# Shaping a minibinder for WhiB

The target is the transcriptional regulator WhiB from an Actinomycetes bacterium.

Target sequence: MENNMSELSSRSSWWGLASCQGVNPDLFFPASEQDATPALEICASCPVREVCLEHALASEEREGIWGATTPRQRREMRRSKSA

Starting binder sequence: PSLKEKVRSFKRVQALRYAILDDDDEKIARARAALSNGNKRIAVDFLRQNGVVFGEDVDEADVKSLSKEELLKLARWHSFVFQHQFPPAVLYSP

A model of the two together, with the target as the first chain:
């Protein structure tokens, strides 16, 4: 399972598996964390959410809901993953 | 458009997005000036090719008159879809 997800995630096919496909992108740019719940719920069930999150961390994305995370959570994750 | 042109369009759209988020009038003015109508058209067409329609009028109309709010929306939508399809090395390599 994990290897299959990794292989899919290295190509444009992970967009094809993303649960956010077909959803209005505005949903993933809420005005506040209080408004983020619908996007977080969609990402929570997404089969490629871990790849999405890793991508957002690598690109240092400053806003938006990516891989079931808020910008605050991603800032915290970057601190804890320093090696 | 070539991959290079798409990445250039992405970078210019992103520069405008972050200038607006920073609320820096001088950065906004510079980023808007650097963002050509061709760059905007590439971004709108990319969204359509990926099943995302950015405003019905904009898809058929001139991109010359997009407001700051519309450009921010375009930039957010484009960033979301474009980054899902390209690895960070392609997007943020020098």

All structures and binding effects described here are computed predictions, not laboratory measurements.

## Binder helices 1 and 4

Round 1 changes the binder's Leu21 to Tyr, Gln83 to Asn and His84 to Met. The result is a far poorer predicted binder than the starting design, which remains the current lead. In the lead, Leu21 on helix 1 rests against target Glu63. On helix 4, Gln83 hydrogen-bonds to target His55, Ser59 and Glu61, while His84 nestles among target Trp14, Trp15, Cys20 and Trp66. Asn has a shorter reach and Met lacks a ring, but the variant cannot be placed reliably, so these explanations are tentative.

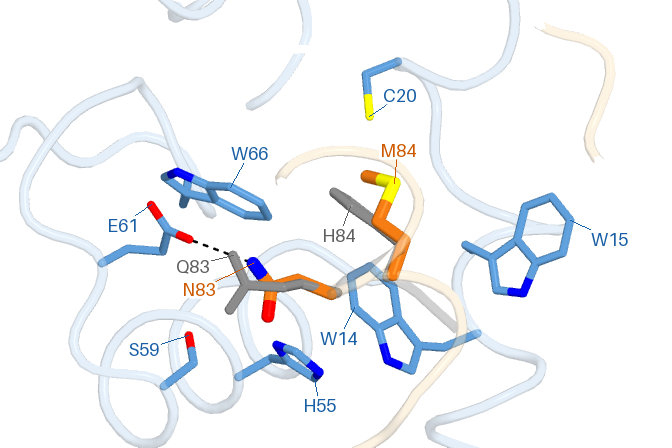
His84 to Met and Gln83 to Asn near target Trp14, Trp15, His55 and Trp66, with old side chains gray, new ones orange and target residues blue. Only one of the repeated predictions is pictured each time, with dashes for its possible hydrogen bonds; a bond that most other predictions lack is treated as absent in the text.

Round 2 tries Leu21 to Asn, Phe80 to Trp and His84 to Tyr. This is computed to be strongly unfavorable, with no dependable binding mode. The lead's Phe80, on helix 4, sits against target Cys20, Phe28, Phe29 and Trp66. Enlarging both it and His84 may overfill this aromatic patch, though the polar Asn21 could also contribute.

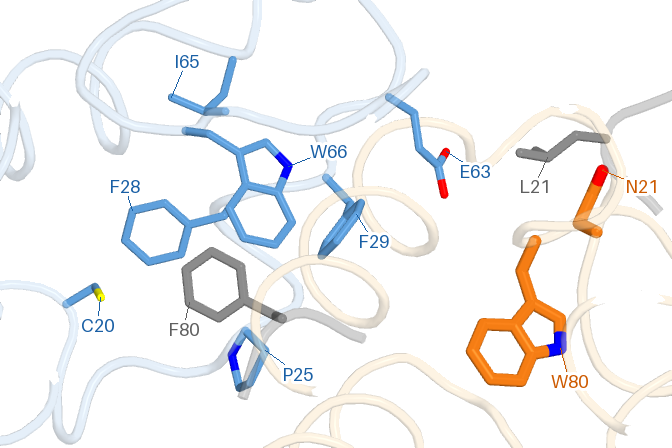
Phe80 to Trp and Leu21 to Asn, overlaid on the earlier pose, near target Phe28, Phe29, Glu63 and Trp66.

In round 3, Arg17 to Lys and Tyr18 to Ile, both on helix 1, give a poorer predicted binder. Arg17 forms salt bridges with target Glu61 and Glu63, whereas Lys keeps only the first. Tyr18 hydrogen-bonds to target Glu61 and lies against Arg62, which Ile merely grazes. Arginine's broad charged group and tyrosine's hydroxyl seem better suited to this charged target loop.

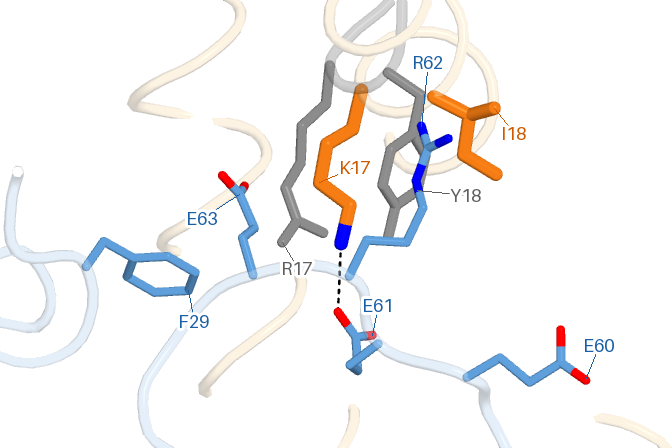
Arg17 to Lys and Tyr18 to Ile beside target Glu61, Arg62 and Glu63.

Round 4 combines Gln14 to Phe, Lys73 to Tyr and Phe80 to Tyr, and is computed to be highly unfavorable. In the lead, Gln14 only brushes target Glu61, as Lys73 does target Asp26. Aromatic rings may be poor neighbors for those acids, or the added hydroxyl at position 80 may interfere. No trustworthy complex emerges to separate these possibilities.

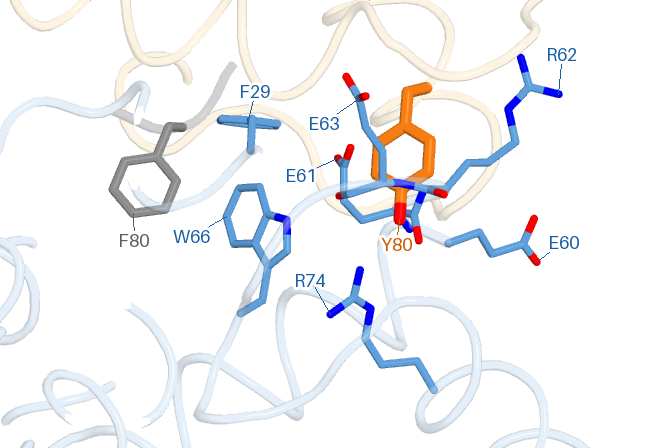
Phe80 to Tyr, overlaid on the earlier pose, with target Phe29, Glu61, Glu63 and Trp66.

## Around the target's Trp15 and His55

Round 5 changes Arg12 to Lys, Ala61 to Val and Gln85 to Val. The variant is a better predicted binder and becomes the current lead. Positions 12, on helix 1, and 61, in a loop, make no lasting target contact before or after. Val85 on helix 4 leans on target Trp15 as Gln did, and the binder's Asn50 gains packing and a backbone hydrogen bond with that tryptophan. A compact nonpolar side chain plausibly suits the indole ring, although the credit belongs to the three changes together.

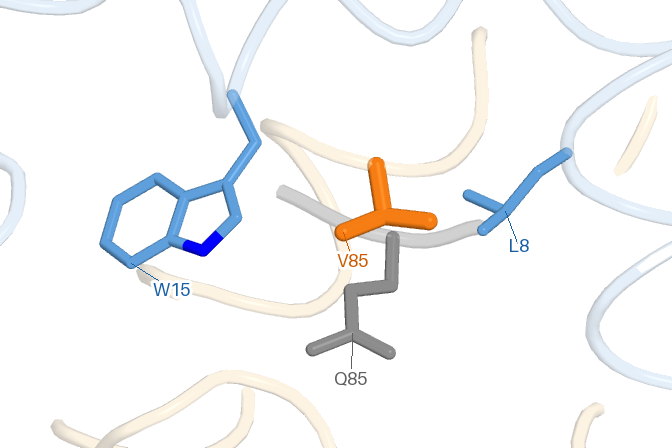
Gln85 to Val with target Leu8 and Trp15.

Round 6 pairs Phe80 to Tyr with Val85 to Thr. The pair is computed to be roughly neutral and is not kept. Tyr80 retains most of the ring's packing, loses target Pro25 and adds a hydrogen bond to the backbone of target Ile65. Thr85 only skims target Ser12, Ser13 and Trp15. A gain and a loss may cancel. Tyr evidently can fit at position 80, which suggests it does not explain round 4 by itself.

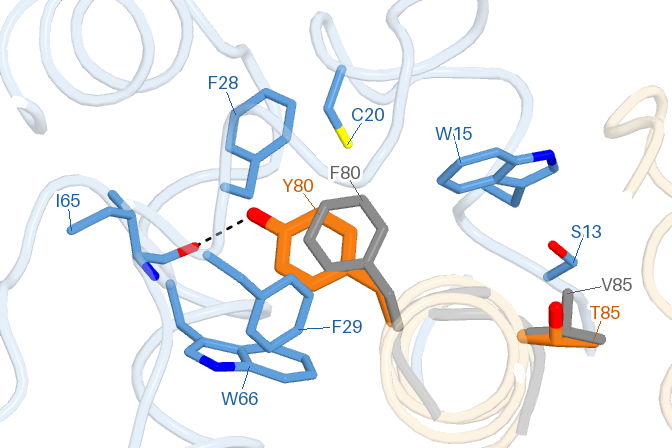
Phe80 to Tyr and Val85 to Thr near target Trp15, Phe28, Phe29, Ile65 and Trp66.

Round 7 brings Asn50 to Ile on helix 3 and Pro88 to Ala on helix 5. Together they are computed to be favorable, and both enter the current lead. Asn50 had engaged target Trp15, and Pro88 target His55, yet neither replacement holds a steady contact. Elsewhere, Tyr18 gains hydrogen bonds to target Glu61 and the Arg62 backbone, and Gln83 trades a hydrogen bond to target Ser59 for one to His55. Some packing on target Glu63 and Asn24 is lost. The interface may settle more comfortably, but the contacts offer no clear explanation.

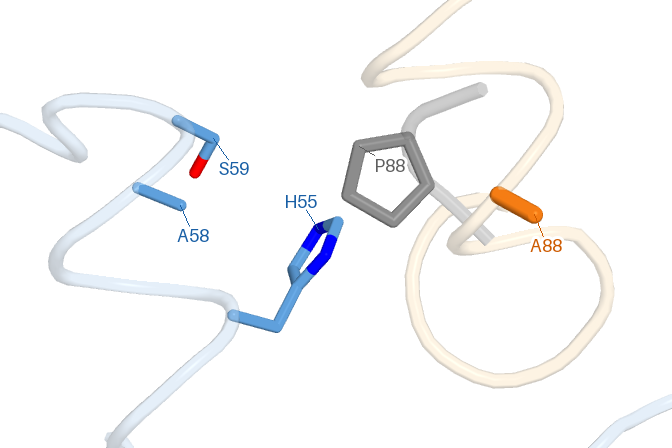
Pro88 to Ala beside target His55, Ala58 and Ser59.

## Outlying positions and the aromatic patch

Round 8 changes Lys11 to Arg on helix 1 and Asn39 to Gln on helix 3. This is a much poorer predicted binder, whose placement on the target is uncertain. Both changes are conservative, and neither original residue consistently touches the target, so the contacts do not account for the result.

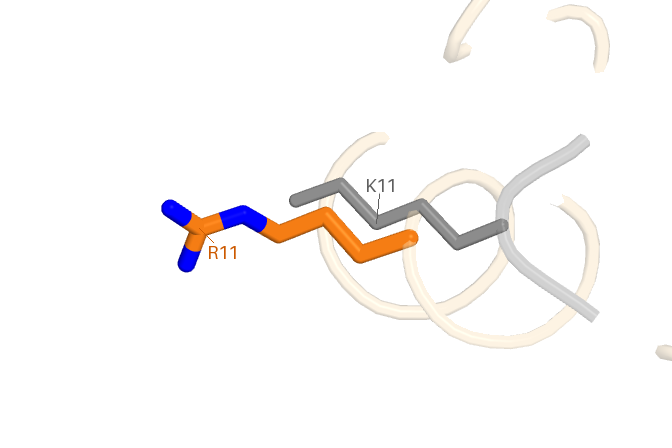
Lys11 to Arg, with no target residue near enough to be drawn.

In round 9, Phe46 to Ile, Arg76 to Tyr and Ser79 to Lys are computed to be very unfavorable, leaving no reliable complex. The lead's Arg76, on helix 4, lies against target Phe29 and forms a salt bridge with Glu63, a pairing Tyr cannot supply. Ser79 sits at the fringe of target Glu61 and Trp66, where Lys may be too long. Phe46 on helix 3 has no stable target contact, so any effect there is probably indirect.

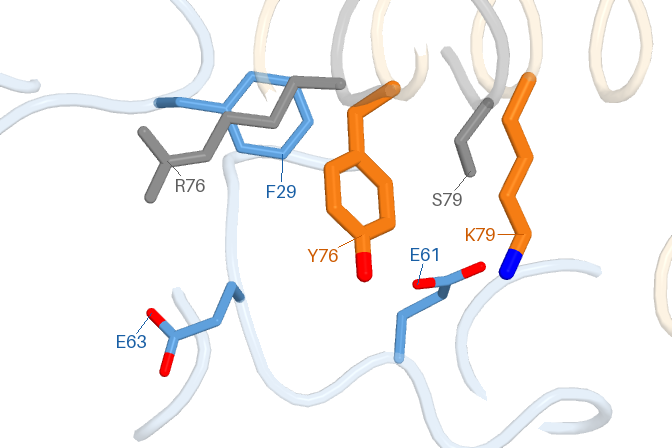
Arg76 to Tyr and Ser79 to Lys near target Phe29, Glu61 and Glu63.

Round 10 tests Phe80 to Ile, Val85 to Ile and Phe86 to Leu. The variant is a far poorer predicted binder, and it shifts on the target. Ile80 still meets target Phe28, Phe29 and Trp66 but misses Cys20 and Pro25. Ile85 leaves target Trp15, and His84 loses target Trp14. New contacts, including one from the loop residue Leu86 to target His55, do not compensate. A flat ring at position 80 probably fills the patch better than a branched chain.

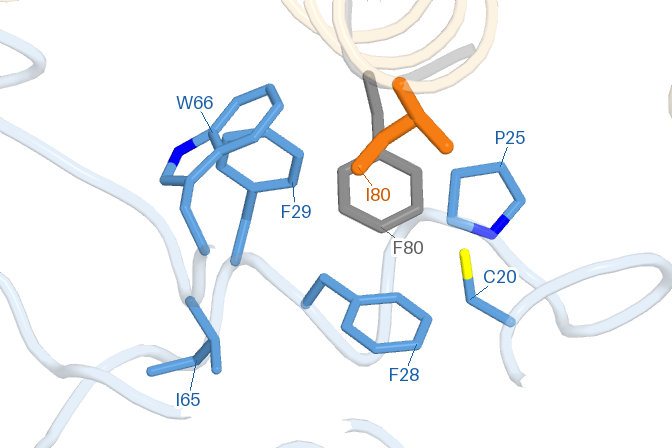
Phe80 to Ile among target Cys20, Pro25, Phe28, Phe29 and Trp66.

Round 11 makes two changes, Tyr18 to Glu and His84 to Tyr. They are computed to be strongly unfavorable, and the binding mode becomes unclear. Glu18 would put a negative charge where Tyr hydrogen-bonds to target Glu61, while Tyr84 may crowd the target's tryptophans. His84 has now been replaced in three poor variants, though never alone.

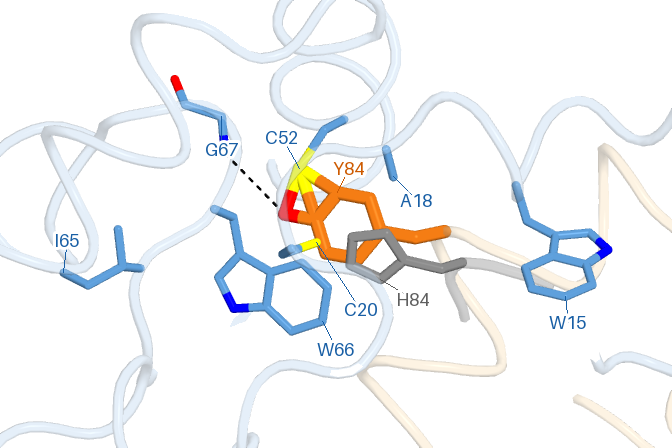
His84 to Tyr near target Trp15, Ala18, Cys20 and Trp66.

## Beside the target's Pro25

Round 12 changes Leu21 to Val, Asn37 to Asp and Trp77 to Ala. A better predicted binder results, and it takes over as the current lead. Trp77 on helix 4 had covered target Pro25 and Asp26 and hydrogen-bonded to the latter, whereas Ala keeps only Pro25. Val21 scarcely reaches target Glu63, and position 37 on helix 3 has no steady contact either way.

Meanwhile, the binder's Val53 gains contact with target Asn24, and His84 gains a backbone hydrogen bond with target Ser13. Removing the bulky indole may let neighboring residues seat more closely, though that change is not tested separately.

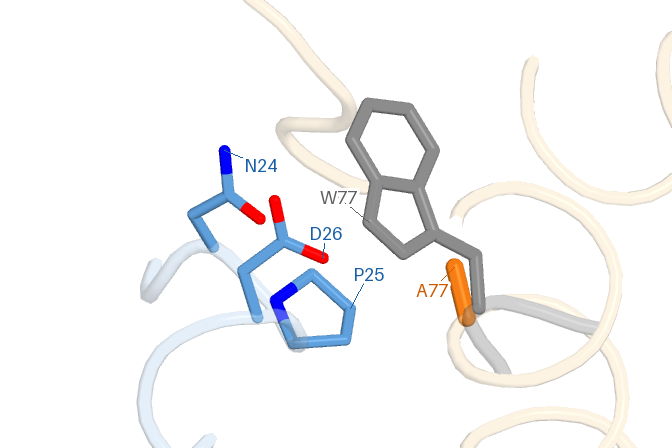
Trp77 to Ala beside target Asn24, Pro25 and Asp26.

Round 13 follows with Ala77 to Phe and Val81 to Gly, a pair computed to be highly unfavorable. No convincing complex is found. Phe would restore bulk beside target Pro25. Gly removes the side chain that rests on target Trp15, and its flexibility may loosen helix 4. Since earlier leads accommodate Trp at position 77, bulk alone seems an incomplete explanation.

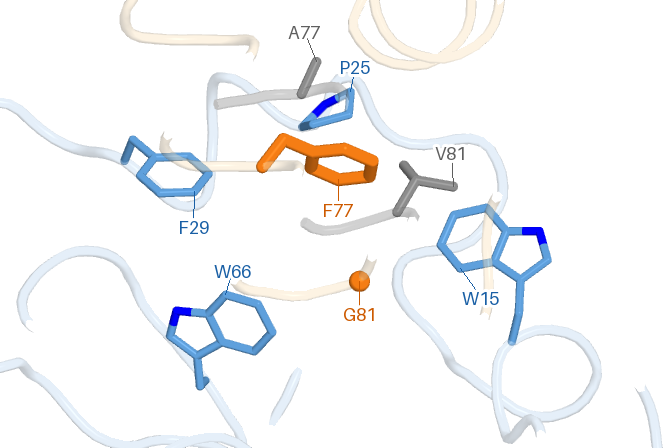
Val81 to Gly and Ala77 to Phe, overlaid on the earlier pose, near target Trp15, Pro25, Phe29 and Trp66.

## Binder helix 5 and its neighbors

In round 14, Val21 to Lys, Val85 to Thr and Leu91 to Asn yield a poorer predicted binder. Lys21 gains packing against target Arg62 and Glu63. Thr85 keeps a backbone hydrogen bond with target Ser13 but loses Trp15. On helix 5, Asn91 gives up leucine's contacts with target His55, Ala58 and Ser59, and Pro87 also parts from that histidine. The lost nonpolar packing probably outweighs anything Lys adds.

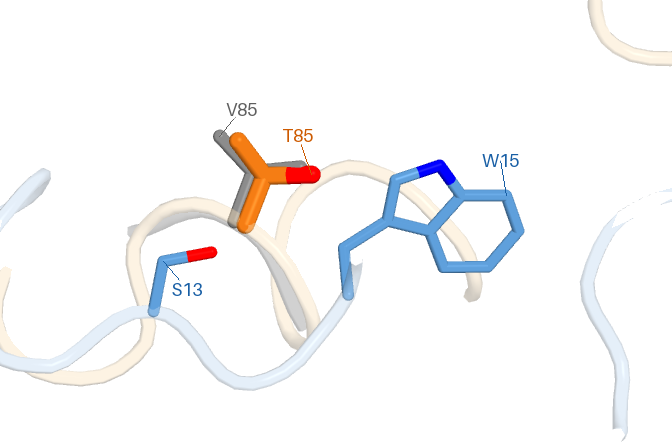
Val85 to Thr beside target Ser13 and Trp15.

Round 15 tries Tyr18 to Glu, Ile50 to Val and Leu91 to Thr. The set is computed to be very unfavorable and cannot be positioned with confidence. In the current lead, Ile50 does touch target Trp15, so both Val50 and Thr91 shorten side chains used for packing. As in round 11, Glu18 may also be repelled by target Glu61.

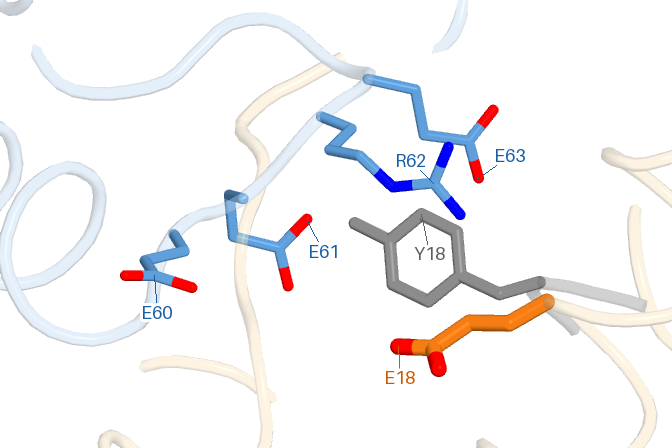
Tyr18 to Glu, overlaid on the earlier pose, near target Glu60, Glu61, Arg62 and Glu63.

Round 16 combines Lys73 to Gly, Pro87 to Tyr and Leu91 to Met, producing a much poorer predicted binder with no well-defined placement. The lead's Pro87 tucks against target Ser12, Ser13, Trp14 and His55, where Tyr may not fit. Met91 is more flexible than the Leu that lies along the target's helix. Lys73 hardly meets target Asp26, but Gly there could weaken helix 4.

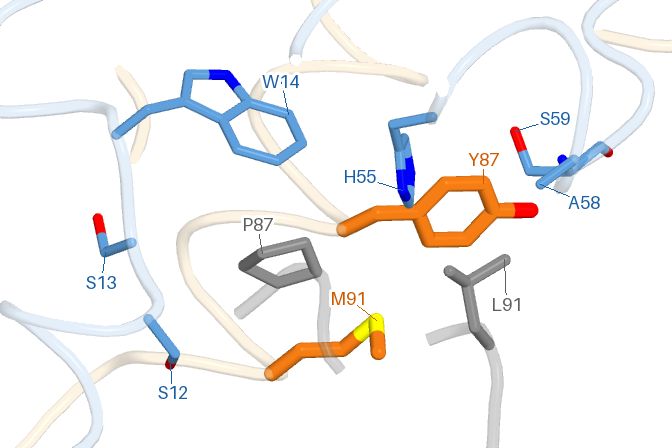
Pro87 to Tyr and Leu91 to Met, overlaid on the earlier pose, near target Trp14, His55, Ala58 and Ser59.

Round 17 changes Phe80 to Asn, Gln83 to Met and Phe86 to Leu. This is computed to be strongly unfavorable, again without a reliable complex. Asn80 would offer a small polar group to a largely nonpolar patch, and Met83 cannot reproduce glutamine's hydrogen bonds with target His55 and Glu61. Phe86 has no lasting target contact, so the other two changes are likelier causes.

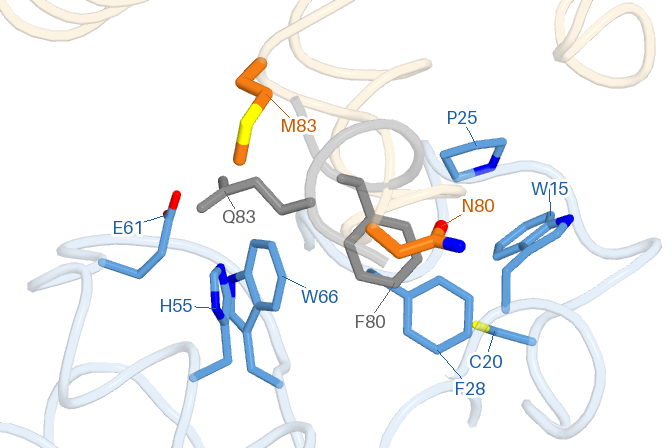
Gln83 to Met and Phe80 to Asn, overlaid on the earlier pose, near target Phe28, His55, Glu61 and Trp66.

## The whole interface

The best design is the lead from round 12, a far better predicted binder than the start, with a confidently modelled interface. It carries Arg12 to Lys, Leu21 to Val, Asn37 to Asp, Asn50 to Ile, Ala61 to Val, Trp77 to Ala, Gln85 to Val and Pro88 to Ala.

Final binder sequence: PSLKEKVRSFKKVQALRYAIVDDDDEKIARARAALSDGNKRIAVDFLRQIGVVFGEDVDEVDVKSLSKEELLKLARAHSFVFQHVFPAAVLYSP

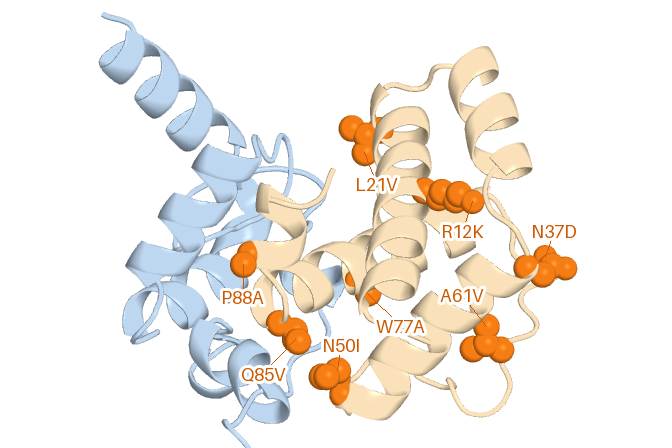
The final complex, with the target pale blue, the binder pale orange and side chains that differ from the start as orange spheres.

The predictions favor a binder centered on helix 4. Position 80 suits Phe, or possibly Tyr, against target Phe28, Phe29 and Trp66. His84 fits among the target's tryptophans, and Gln83 supplies hydrogen bonds to target His55 and Glu61. The target's charged Glu61 to Glu63 loop is matched by the binder's Arg17, Asp22 and Arg76 through salt bridges, and by Tyr18 through hydrogen bonds.

Around this center, the predictions favor modest nonpolar side chains: Ile50, Val52, Val81 and Val85 at target Trp15, Ala77 at target Pro25, and Pro87, Val90 and Leu91 at target His55. They disfavor variants that replace His84, remove or greatly enlarge the ring at 80, put an acid at 18, make 91 polar or introduce Gly into helix 4. Because every change comes with others, each of these preferences remains an inference.